Mutating an antibody Fv against MraZ

The target is the transcriptional regulator MraZ from Listeria monocytogenes serovar 1/2a: MFMGEYQHNIDIKGRLIVPAKFRELLGDNFVITRGLDKCLFAYPQEEWKKLEEKLQTLPLTKKDARSFTRFFFSGASECELDKQGRINIPSNLLQYADLEKETVIIGVSSRIEIWSKSEWDDVFNEAEESFADLAENMIGFDI

The starting Fv, with VH and VL each numbered sequentially, is: VH: QITLKESGPTLVKPTQTLTLTCTVSGFSLTDYDVHWIRQPPGKALEWLGVIIDNGKKDYNAAFMSRLTITKDNSKNQVVLTMNNMDPVDTATYYCARDDDDDYYFGYWGQGTLVTVSS VL: DIQMTQSPSSLSASVGDRVTITCKASQDIEQLLAWYQQKPGKAPKLLIYDSENRHTGVPDRFSGSGYGTDFTFTISSLQPEDIATYFCQQHYEFPTTFGQGTKLEIK

Co-folded model of the target and the binder:
């Protein structure tokens, strides 16, 4: 289970150190893709497989299902950790999440997310202000 | 045999511009990165900047306002230009190559001492 | 910038002694630390990278260890040719930074 928040910089070659705590769970080969916000999602192969199976059940006769599946899978790329624990992020994904140098890498249970520092600060500040309200609006959820 | 060699003036007056050339042999500048690192007498090494295989550059923020690194792949040369030299810039200047993008330096030039003095 | 602090700044030891030098990073750099030897008038020579990996051709008496912020460099049995200044370097991020060095002398 992925948990925590880490700050790292993308180097001049577009590489990002993956936090050491995330490397074992992520494995040597994993999938990175566009997030639902201005961020990237990264999944271990096992979690990616589960997600792939769920997405295959979407009705392809519906435009929204096709558009989501197309956008999500067309952005997906397999990644490997190098011997220093870094990943090379494809340029299209760097542009999508507006990643230049300062990043925040977070654990979100079954995946990690990679954010620009500026985007994360905005999202964090908004969530901090409304955290209790978010929980109250969730159906069948109780903390 | 992989070699790097720094060349240029050994004495510079305050406010002048320093230009040093690193001539490399045994590898291609299209495949490897070259760094400039200096060492003031009796002090720690200071990383100045890098020019990578595709020509992108990164500079130490402490020097970036007066520092330029360029290269000529066909001449096997990497050039350091540093404006507005001051006596505190007196140092031995090295060029060095990292190993496989890992940012530690297995190959160094012999270094050249640059003295900044009236 | 990540600051690297070495200890001691100098030390004197006899041939055959075990020598230990420490390096502390101002933030977590994992294992991304290198050690260099520099003899007077010469360029630095890479000895150790990634905290504990000896570079090609480096004798077994040189070793390194550490993770996070605290790192150790050891010469198991000091030889006369080991007179030099030793530096650590974090190779975790730019600007890469170096310790101030430890001058090692033979008694």
């Amino acid at each position: 289970m992925f948990m925590g928040e880490y700050q790292h910089n993308i180097d001049i070659k577009g590489r990002l150190i993956v936090p050491a705590k995330f490397r074992e769970l992520l494995g040597d080969n994993f999938v990175i893709t566009r997030g639902l916000d201005k961020c990237l999602f990264a999944y271990p192969q096992e979690e990616w497989k589960k997600l792939e199976e769920k997405l295959q059940t979407l009705p392809l006769t519906k435009k929204d299902a096709r558009s989501f599946t197309r956008f999500f899978f067309s952005g997906a790329s397999e990644c490997e950790l190098d011997k220093q624990g870094r990943i090379n992020i494809p340029s299209n994904l760097l542009q999508y999440a507006d990643l230049e140098k300062e990043t925040v890498i977070i654990g979100v249970s079954s995946r990690i997310e990679i954010w620009s520092k500026s985007e994360w600060d905005d999202v964090f500040n908004e969530a901090e202000e409304s955290f209790a309200d978010l929980a109250e609006n969730m159906i069948g959820f109780d903390i | 045999q992989i070699t790097l060699k720094e060349s240029g003036p050994t004495l510079v007056k305050p406010t002048q511009t320093l230009t040093l050339t690193c001539t490399v042999s045994g590898f291609s500048l299209t495949d490897y990165d070259v760094h400039w690192i200096r060492q003031p007498p009796g002090k720690a090494l200071e990383w100045l900047g890098v020019i990578i295989d595709n020509g992108k550059k990164d500079y130490n923020a402490a020097f970036m306002s007066r520092l330029t690194i360029t290269k000529d792949n066909s001449k096997n040369q990497v050039v350091l230009t540093m404006n507005n030299m001051d006596p505190v810039d007196t140092a031995t200047y090295y060029c060095a190559r990292d190993d496989d993008d890992d940012y530690y330096f297995g190959y160094w030039g012999q270094g050249t001492l640059v003295t900044v003095s009236s | 910038d990540i600051q690297m602090t070495q200890s001691p700044s100098s030390l004197s030891a006899s041939v055959g002694d075990r020598v230990t030098i420490t390096c502390k990073a101002s933030q977590d750099i994992e294992q991304l630390l290198a050690w260099y030897q520099q003899k007077p008038g010469k360029a630095p020579k890479l000895l150790i990278y990634d905290s504990e990996n000896r570079h090609t051709g480096v004798p077994d008496r040189f070793s390194g260890s550490g993770y996070g912020t605290d790192f150790t460099f050891t010469i198991s049995s000091l030889q006369p040719e080991d007179i030099a200044t030793y530096f650590c370097q974090q190779h975790y991020e730019f600007p890469t930074t170096f310790g101030q060095g430890t001058k090692l002398e033979i008694k």

All structures and effects on binding described here are computed predictions, not measurements.

1. The first candidate changes VH aspartate 53 to glutamate, in CDR-H2, and is expected to make no real difference. VH Asp53 only grazes target Lys13, whereas the longer glutamate forms a salt bridge with it. VH Asp100 also gains a bridge to that lysine, but VH Asp101 loses its own, so the acids may simply be trading places. The starting Fv remains the working design.

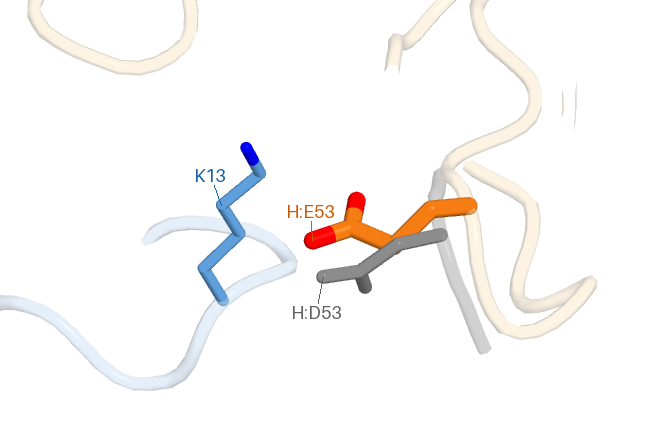
VH aspartate 53 to glutamate beside target Lys13, with the old side chain gray, the new one orange and target residues blue. Each close-up shows one of several predicted models, with close polar atoms joined by dashes; the description keeps to bonds found in a majority of the models.

2. Changing VL glutamate 30 to tryptophan in CDR-L1 and VL aspartate 50 to glutamine in CDR-L2 is expected neither to help nor to hurt. VL position 30 gives up a salt bridge with Arg23, on a target helix, and lays its new ring against target His8, Ile17, Val18 and Pro19. VL Gln50 preserves the hydrogen bond to target Gln84. Added packing may offset the lost charge pairing, and neither mutation is kept.

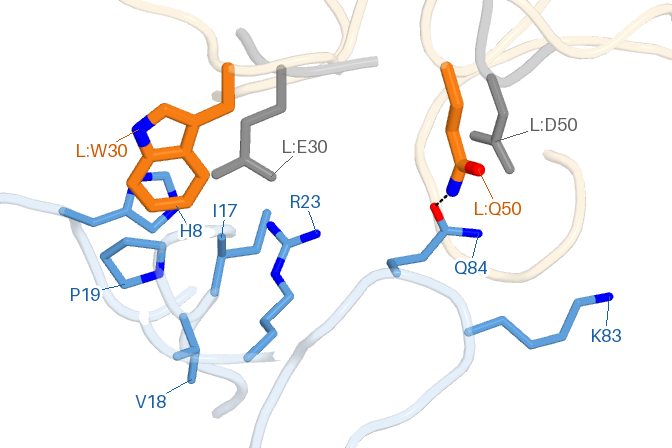
VL glutamate 30 to tryptophan and aspartate 50 to glutamine, with target residues including His8, Ile17, Arg23 and Gln84.

3. VL phenylalanine 94 to methionine, in CDR-L3, is expected to help. The ring only brushes target Ile12, and the flexible methionine makes similarly faint contact with target Asn9. Nearby, VL Tyr92 loses its hydrogen bond to target His8. These contacts do not explain the gain. The candidate becomes the working design.

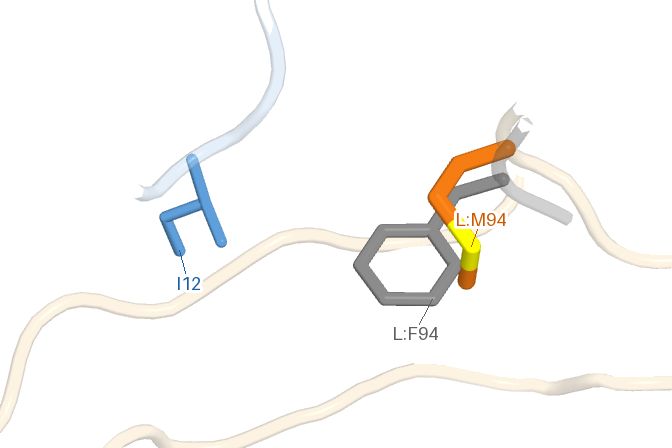
VL phenylalanine 94 to methionine, shown with target Ile12.

4. This candidate pairs VL leucine 32 to methionine, in CDR-L1, with VL methionine 94 to glutamate, and predicted binding stays about level. VL Met32 rests against target Gln84 as the leucine does, while VL Glu94 hardly reaches target Ile12. VL Gln31 gains a hydrogen bond to target Gln84 and VH Asp100 a salt bridge to target Lys83, but VH Tyr103 lets go of target Asp11 and Arg15. Gains and losses may cancel, and the working design stands.

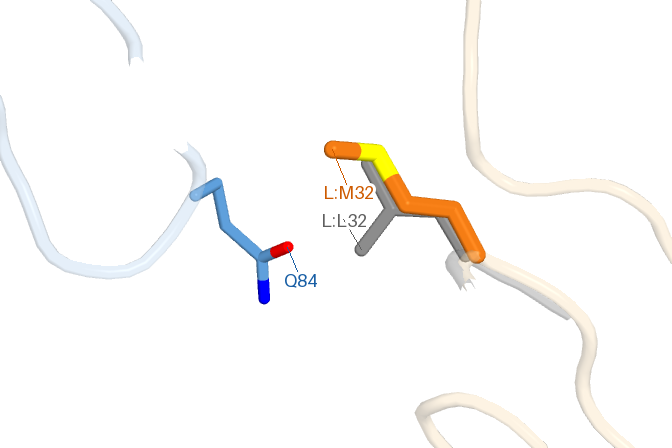
VL leucine 32 to methionine, next to target Gln84.

5. Shortening VL glutamate 93 to aspartate, in CDR-L3, is expected to hurt. The glutamate has no stable partner, and the aspartate only skims target Asn9. Further off, VH Asp102 exchanges its salt bridge with target Arg86 for one with target Arg15. That rearrangement may be the cost, despite new hydrogen bonds from VL His91 and VL Tyr92. The mutation is dropped.

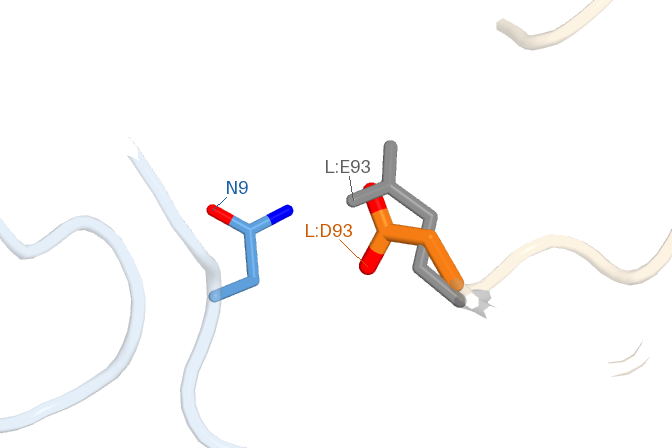
VL glutamate 93 to aspartate, near target Asn9.

6. Together, VH aspartate 100 to glycine, in CDR-H3, and VL leucine 32 to methionine are expected to help slightly. Glycine removes an acid that only grazes target Lys83, and makes no lasting contact itself. VL Met32 maintains the packing against target Gln84, to which VL Gln31 adds a hydrogen bond. That bond or a more flexible CDR-H3 could account for the gain, but the mutations cannot be credited separately. Both enter the working design.

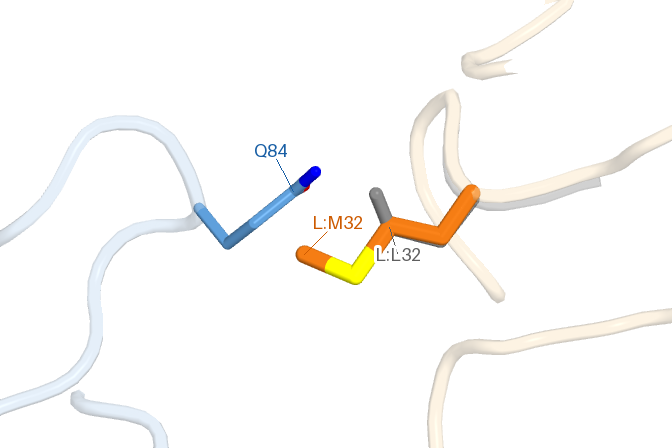
VL leucine 32 to methionine, with target Gln84 alongside.

7. The next candidate takes VH tyrosine 103 to phenylalanine, in CDR-H3, and VL glutamate 93 to aspartate, a combination expected to hurt. Without the hydroxyl, VH Phe103 still lies against target Asp11 but loses the hydrogen bonds to Asp11 and Arg15. VL position 93 goes from no stable contact to glancing ones with target Gln7, His8, Asn9 and Ile17. Since VL Asp93 is unfavorable alone in candidate 5, it is the likelier cause. Neither mutation is adopted here.

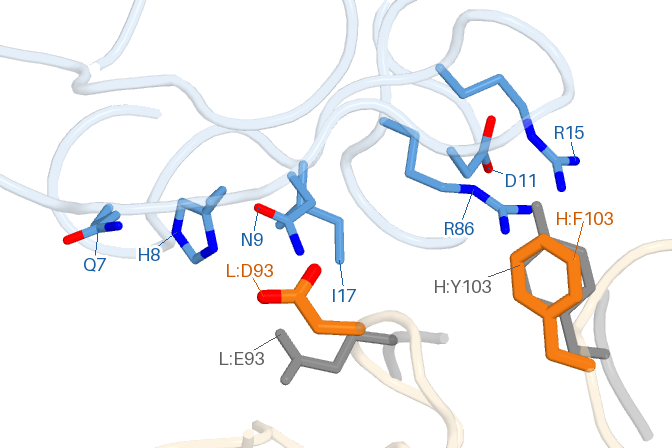
VH tyrosine 103 to phenylalanine and VL glutamate 93 to aspartate, with target residues including His8, Asn9, Asp11 and Arg15.

8. Mutating VH tyrosine 103 to isoleucine and VL glutamate 30 to isoleucine is expected to hurt. The shorter, branched VH Ile103 retains neither the packing on target Asp11 nor the hydrogen bonds to Asp11 and Arg15. Uncharged VL Ile30 cannot form the salt bridge with target Arg23 and offers only light contact in return. Either loss could matter, and the working design is unchanged.

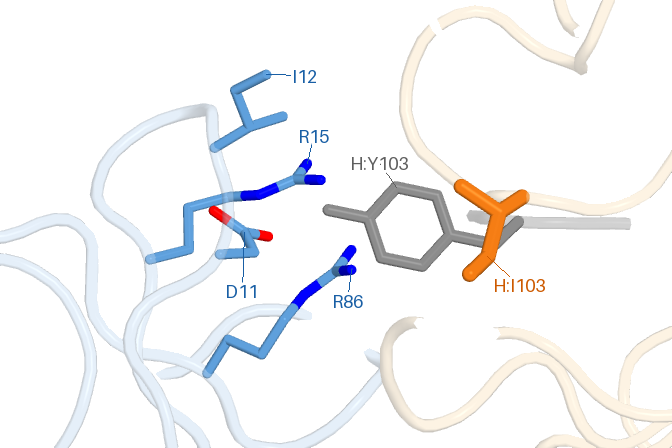
VH tyrosine 103 to isoleucine, among target Asp11, Ile12, Arg15 and Arg86.

9. Within CDR-H3, this candidate combines VH aspartate 101 to glutamate, aspartate 102 to glutamate and tyrosine 103 to isoleucine. It is expected to hurt, though with some doubt. VH Glu101 keeps a backbone hydrogen bond with target Arg15 and adds a salt bridge there, but loses the backbone bond with target Arg86. VH Glu102 preserves the contacts with target Gln84 and Arg86. VH Ile103 again disengages, and VH Ile52 again comes away from target Lys13, which suggests, without proving, that the missing ring matters. The candidate is set aside.

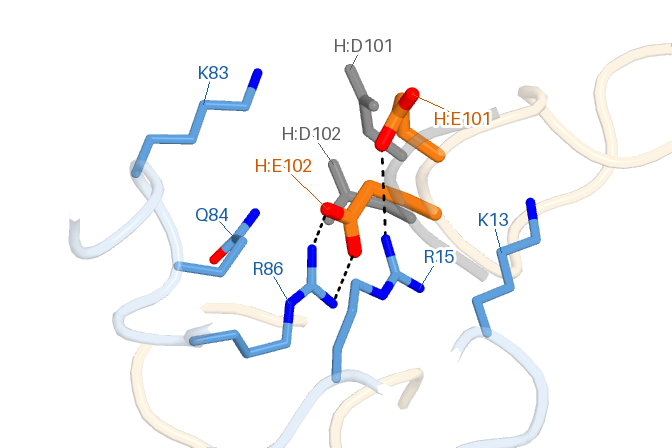
VH aspartates 101 and 102 to glutamate, with target Lys13, Arg15, Lys83, Gln84 and Arg86.

10. VH valine 50 to aspartate in CDR-H2, VH aspartate 102 to serine and VL methionine 32 to serine are together expected to hurt greatly. In the working design, VH Asp102 pairs with target Arg86 and joins VL Met32 against target Gln84, while VH Val50 has no regular partner. The mutant cannot be placed reliably on the target, so its contacts are unknown. Small, neutral serines plausibly sacrifice both charge pairing and packing, although the new acid could also contribute. None is kept.

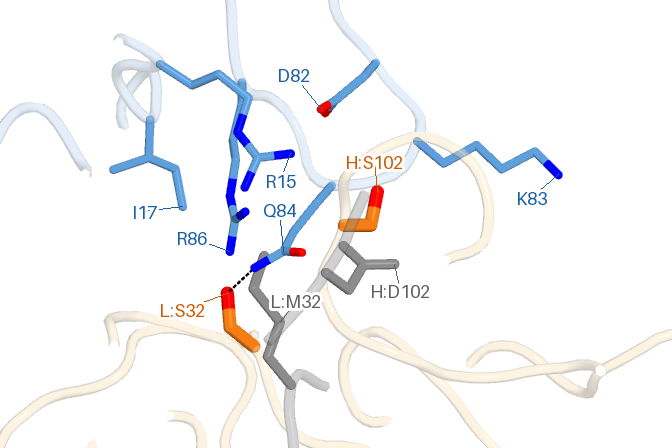
VH aspartate 102 to serine and VL methionine 32 to serine, with target residues including Lys83, Gln84 and Arg86.

11. With VH valine 50 to tryptophan and VL methionine 32 to threonine, little change in binding is expected. The large tryptophan reaches Ile12 and Lys13 in a target loop that valine does not engage, while the small threonine gives up most of the contact with target Gln84. VH Lys56 also loses its packing against target Ile12. Packing seems to be redistributed without net benefit, so the working design stays.

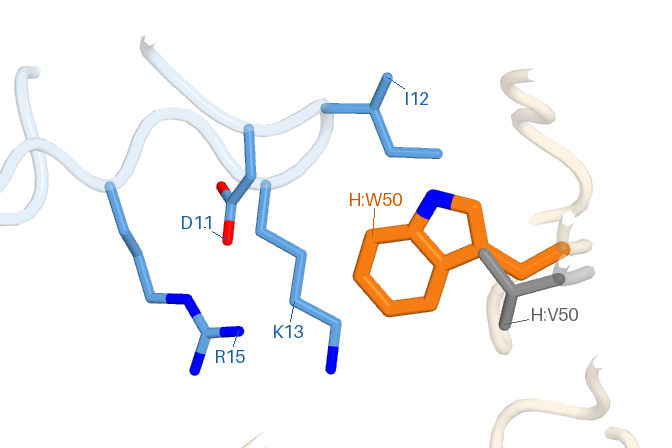
VH valine 50 to tryptophan, with target Asp11, Ile12, Lys13 and Arg15.

12. Changing VL glutamine 31 to lysine, in CDR-L1, along with VL methionine 94 to glutamate is expected to hurt. VL position 31 shifts its hydrogen bond from target Gln84 to the backbone of Lys83. VL Glu94 brushes target Ile12, whereas the methionine has no firm contact. VH Tyr103 loses its hold on target Asp11, but it also does so in the neutral candidate 4, so that is at best a partial explanation. The pair is not carried forward.

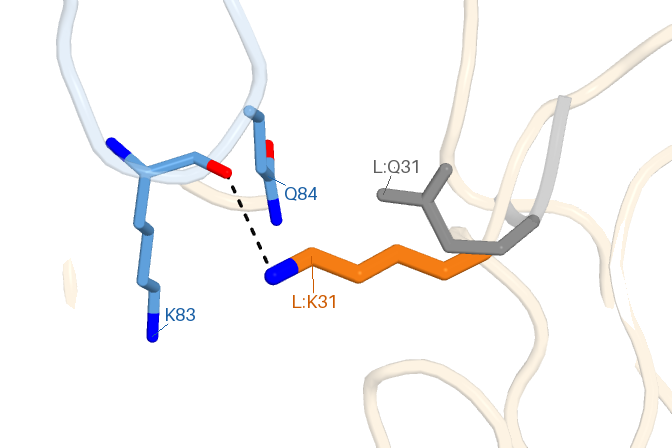
VL glutamine 31 to lysine, beside target Lys83 and Gln84.

13. VH aspartate 53 to glutamate plus VH tyrosine 103 to phenylalanine is expected to leave binding much as it is. The longer acid forms a salt bridge with target Lys13 that the aspartate lacks. The phenylalanine stays against target Asp11 without the hydrogen bonds to Asp11 and Arg15. These effects could cancel, or each could be small. The working design does not change.

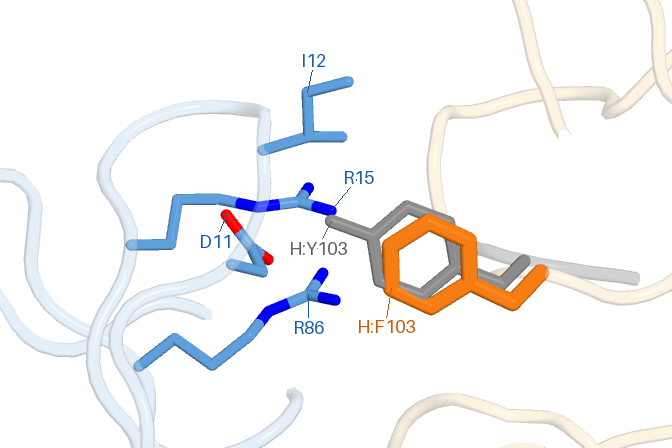
VH tyrosine 103 to phenylalanine, with target Asp11, Ile12, Arg15 and Arg86.

14. On its own, VH tyrosine 103 to phenylalanine is expected to be about neutral. The hydroxyl's hydrogen bonds disappear, the ring remains on target Asp11, and contacts appear elsewhere, including VH Asp53 with target Lys13 and VL Met32 with target Ile17. The hydroxyl therefore looks dispensable, which strengthens the case against VL Asp93 in candidate 7. The working design is retained.

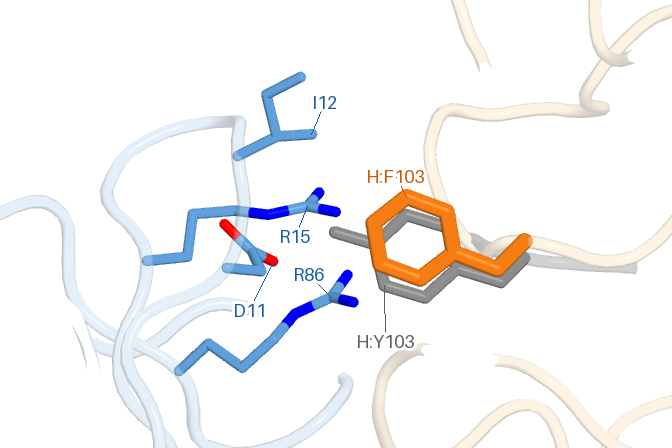
Target Asp11, Ile12, Arg15 and Arg86 around the mutation of VH tyrosine 103 to phenylalanine.

15. The single mutation VH aspartate 102 to threonine is expected to hurt. Neutral threonine loses the salt bridge with Arg86, on a target strand, and scarcely meets target Gln84, against which the aspartate packs. VL Gln31 and VL Asp50 also lose their hydrogen bonds to Gln84. The acid appears to anchor this whole patch, a reading consistent with candidate 10. The working design keeps its aspartate.

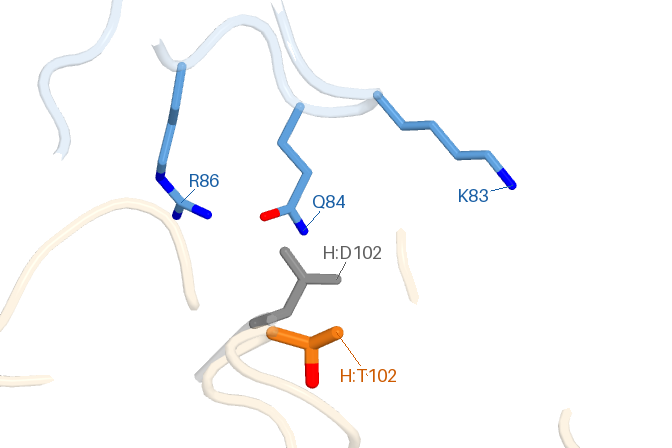
VH aspartate 102 to threonine, near target Lys83, Gln84 and Arg86.

16. Combining VH aspartate 99 to serine, in CDR-H3, with VH tyrosine 103 to phenylalanine and VL glutamine 31 to lysine is expected to help. VH position 99 has no stable target contact before or after. The ring at VH 103 leaves target Asp11 and Arg15 to lie against Ile12 and Lys13, whose hydrocarbon portions suit phenylalanine. VL Lys31 gives up the hydrogen bond to target Gln84 and only grazes Lys83 and Gln84. Removing an acid may let CDR-H3 settle differently, but no single mutation can be credited. All three join the working design.

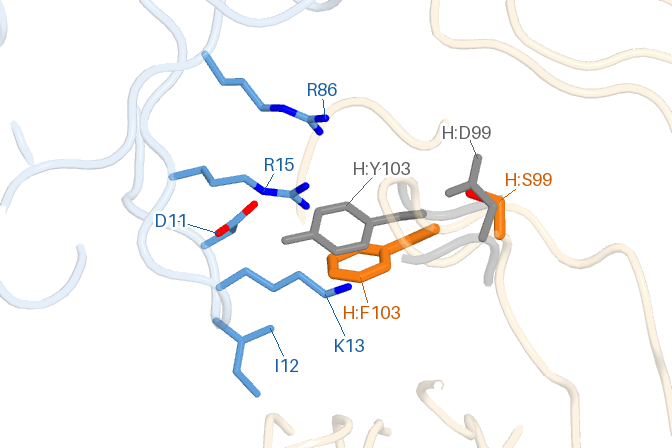
VH tyrosine 103 to phenylalanine and aspartate 99 to serine, with target Asp11, Ile12, Lys13, Arg15 and Arg86.

The best design overall is candidate 16: VH: QITLKESGPTLVKPTQTLTLTCTVSGFSLTDYDVHWIRQPPGKALEWLGVIIDNGKKDYNAAFMSRLTITKDNSKNQVVLTMNNMDPVDTATYYCARDSGDDFYFGYWGQGTLVTVSS VL: DIQMTQSPSSLSASVGDRVTITCKASQDIEKMLAWYQQKPGKAPKLLIYDSENRHTGVPDRFSGSGYGTDFTFTISSLQPEDIATYFCQQHYEMPTTFGQGTKLEIK

It carries VH Ser99, Gly100 and Phe103, and VL Lys31, Met32 and Met94. Together these mutations are expected to help greatly relative to the starting Fv, although the modelled interface is only moderately confident.

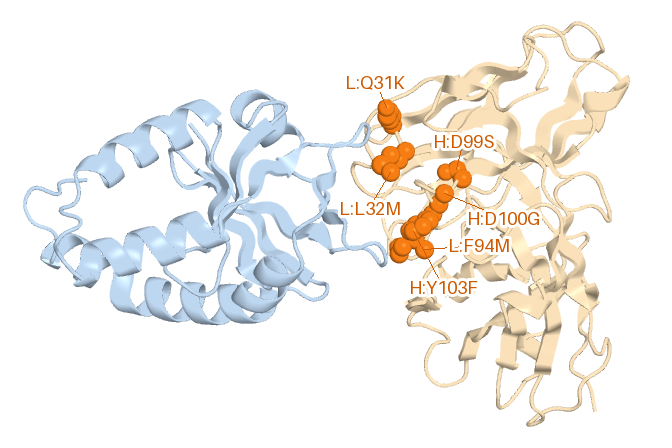
The final complex, with the target pale blue, the binder pale orange and side chains that differ from the start as orange spheres.

Against this largely basic site on MraZ, the predictions favor well-placed acids. The clearest case is VH Asp102, which pairs with target Arg86 and packs against Gln84. VH Asp33 and VL Glu30 pair with target Lys13 and Arg23 respectively, while VH Gly100 and Asp101 make backbone hydrogen bonds with target Lys13 and Arg15. The poorly engaged acids at VH 99 and 100 can give way to small neutral residues, at least in the combinations tried.

Around these charges, the predictions favor close packing. VH Ile52 and an aromatic ring at VH 103 cover target Ile12 and Lys13, with VH Lys56 and Asp58 also against Ile12. VL Tyr92 rests on target Ile17, and target Gln84 meets a hydrophobic side chain at VL 32 and a hydrogen-bonding one at VL 50. Methionine is preferred to phenylalanine at VL 94, for reasons the contacts do not reveal. The predictions argue against removing the acid at VH 102, shortening VL Glu93 to aspartate and, less certainly, replacing the ring at VH 103 with isoleucine.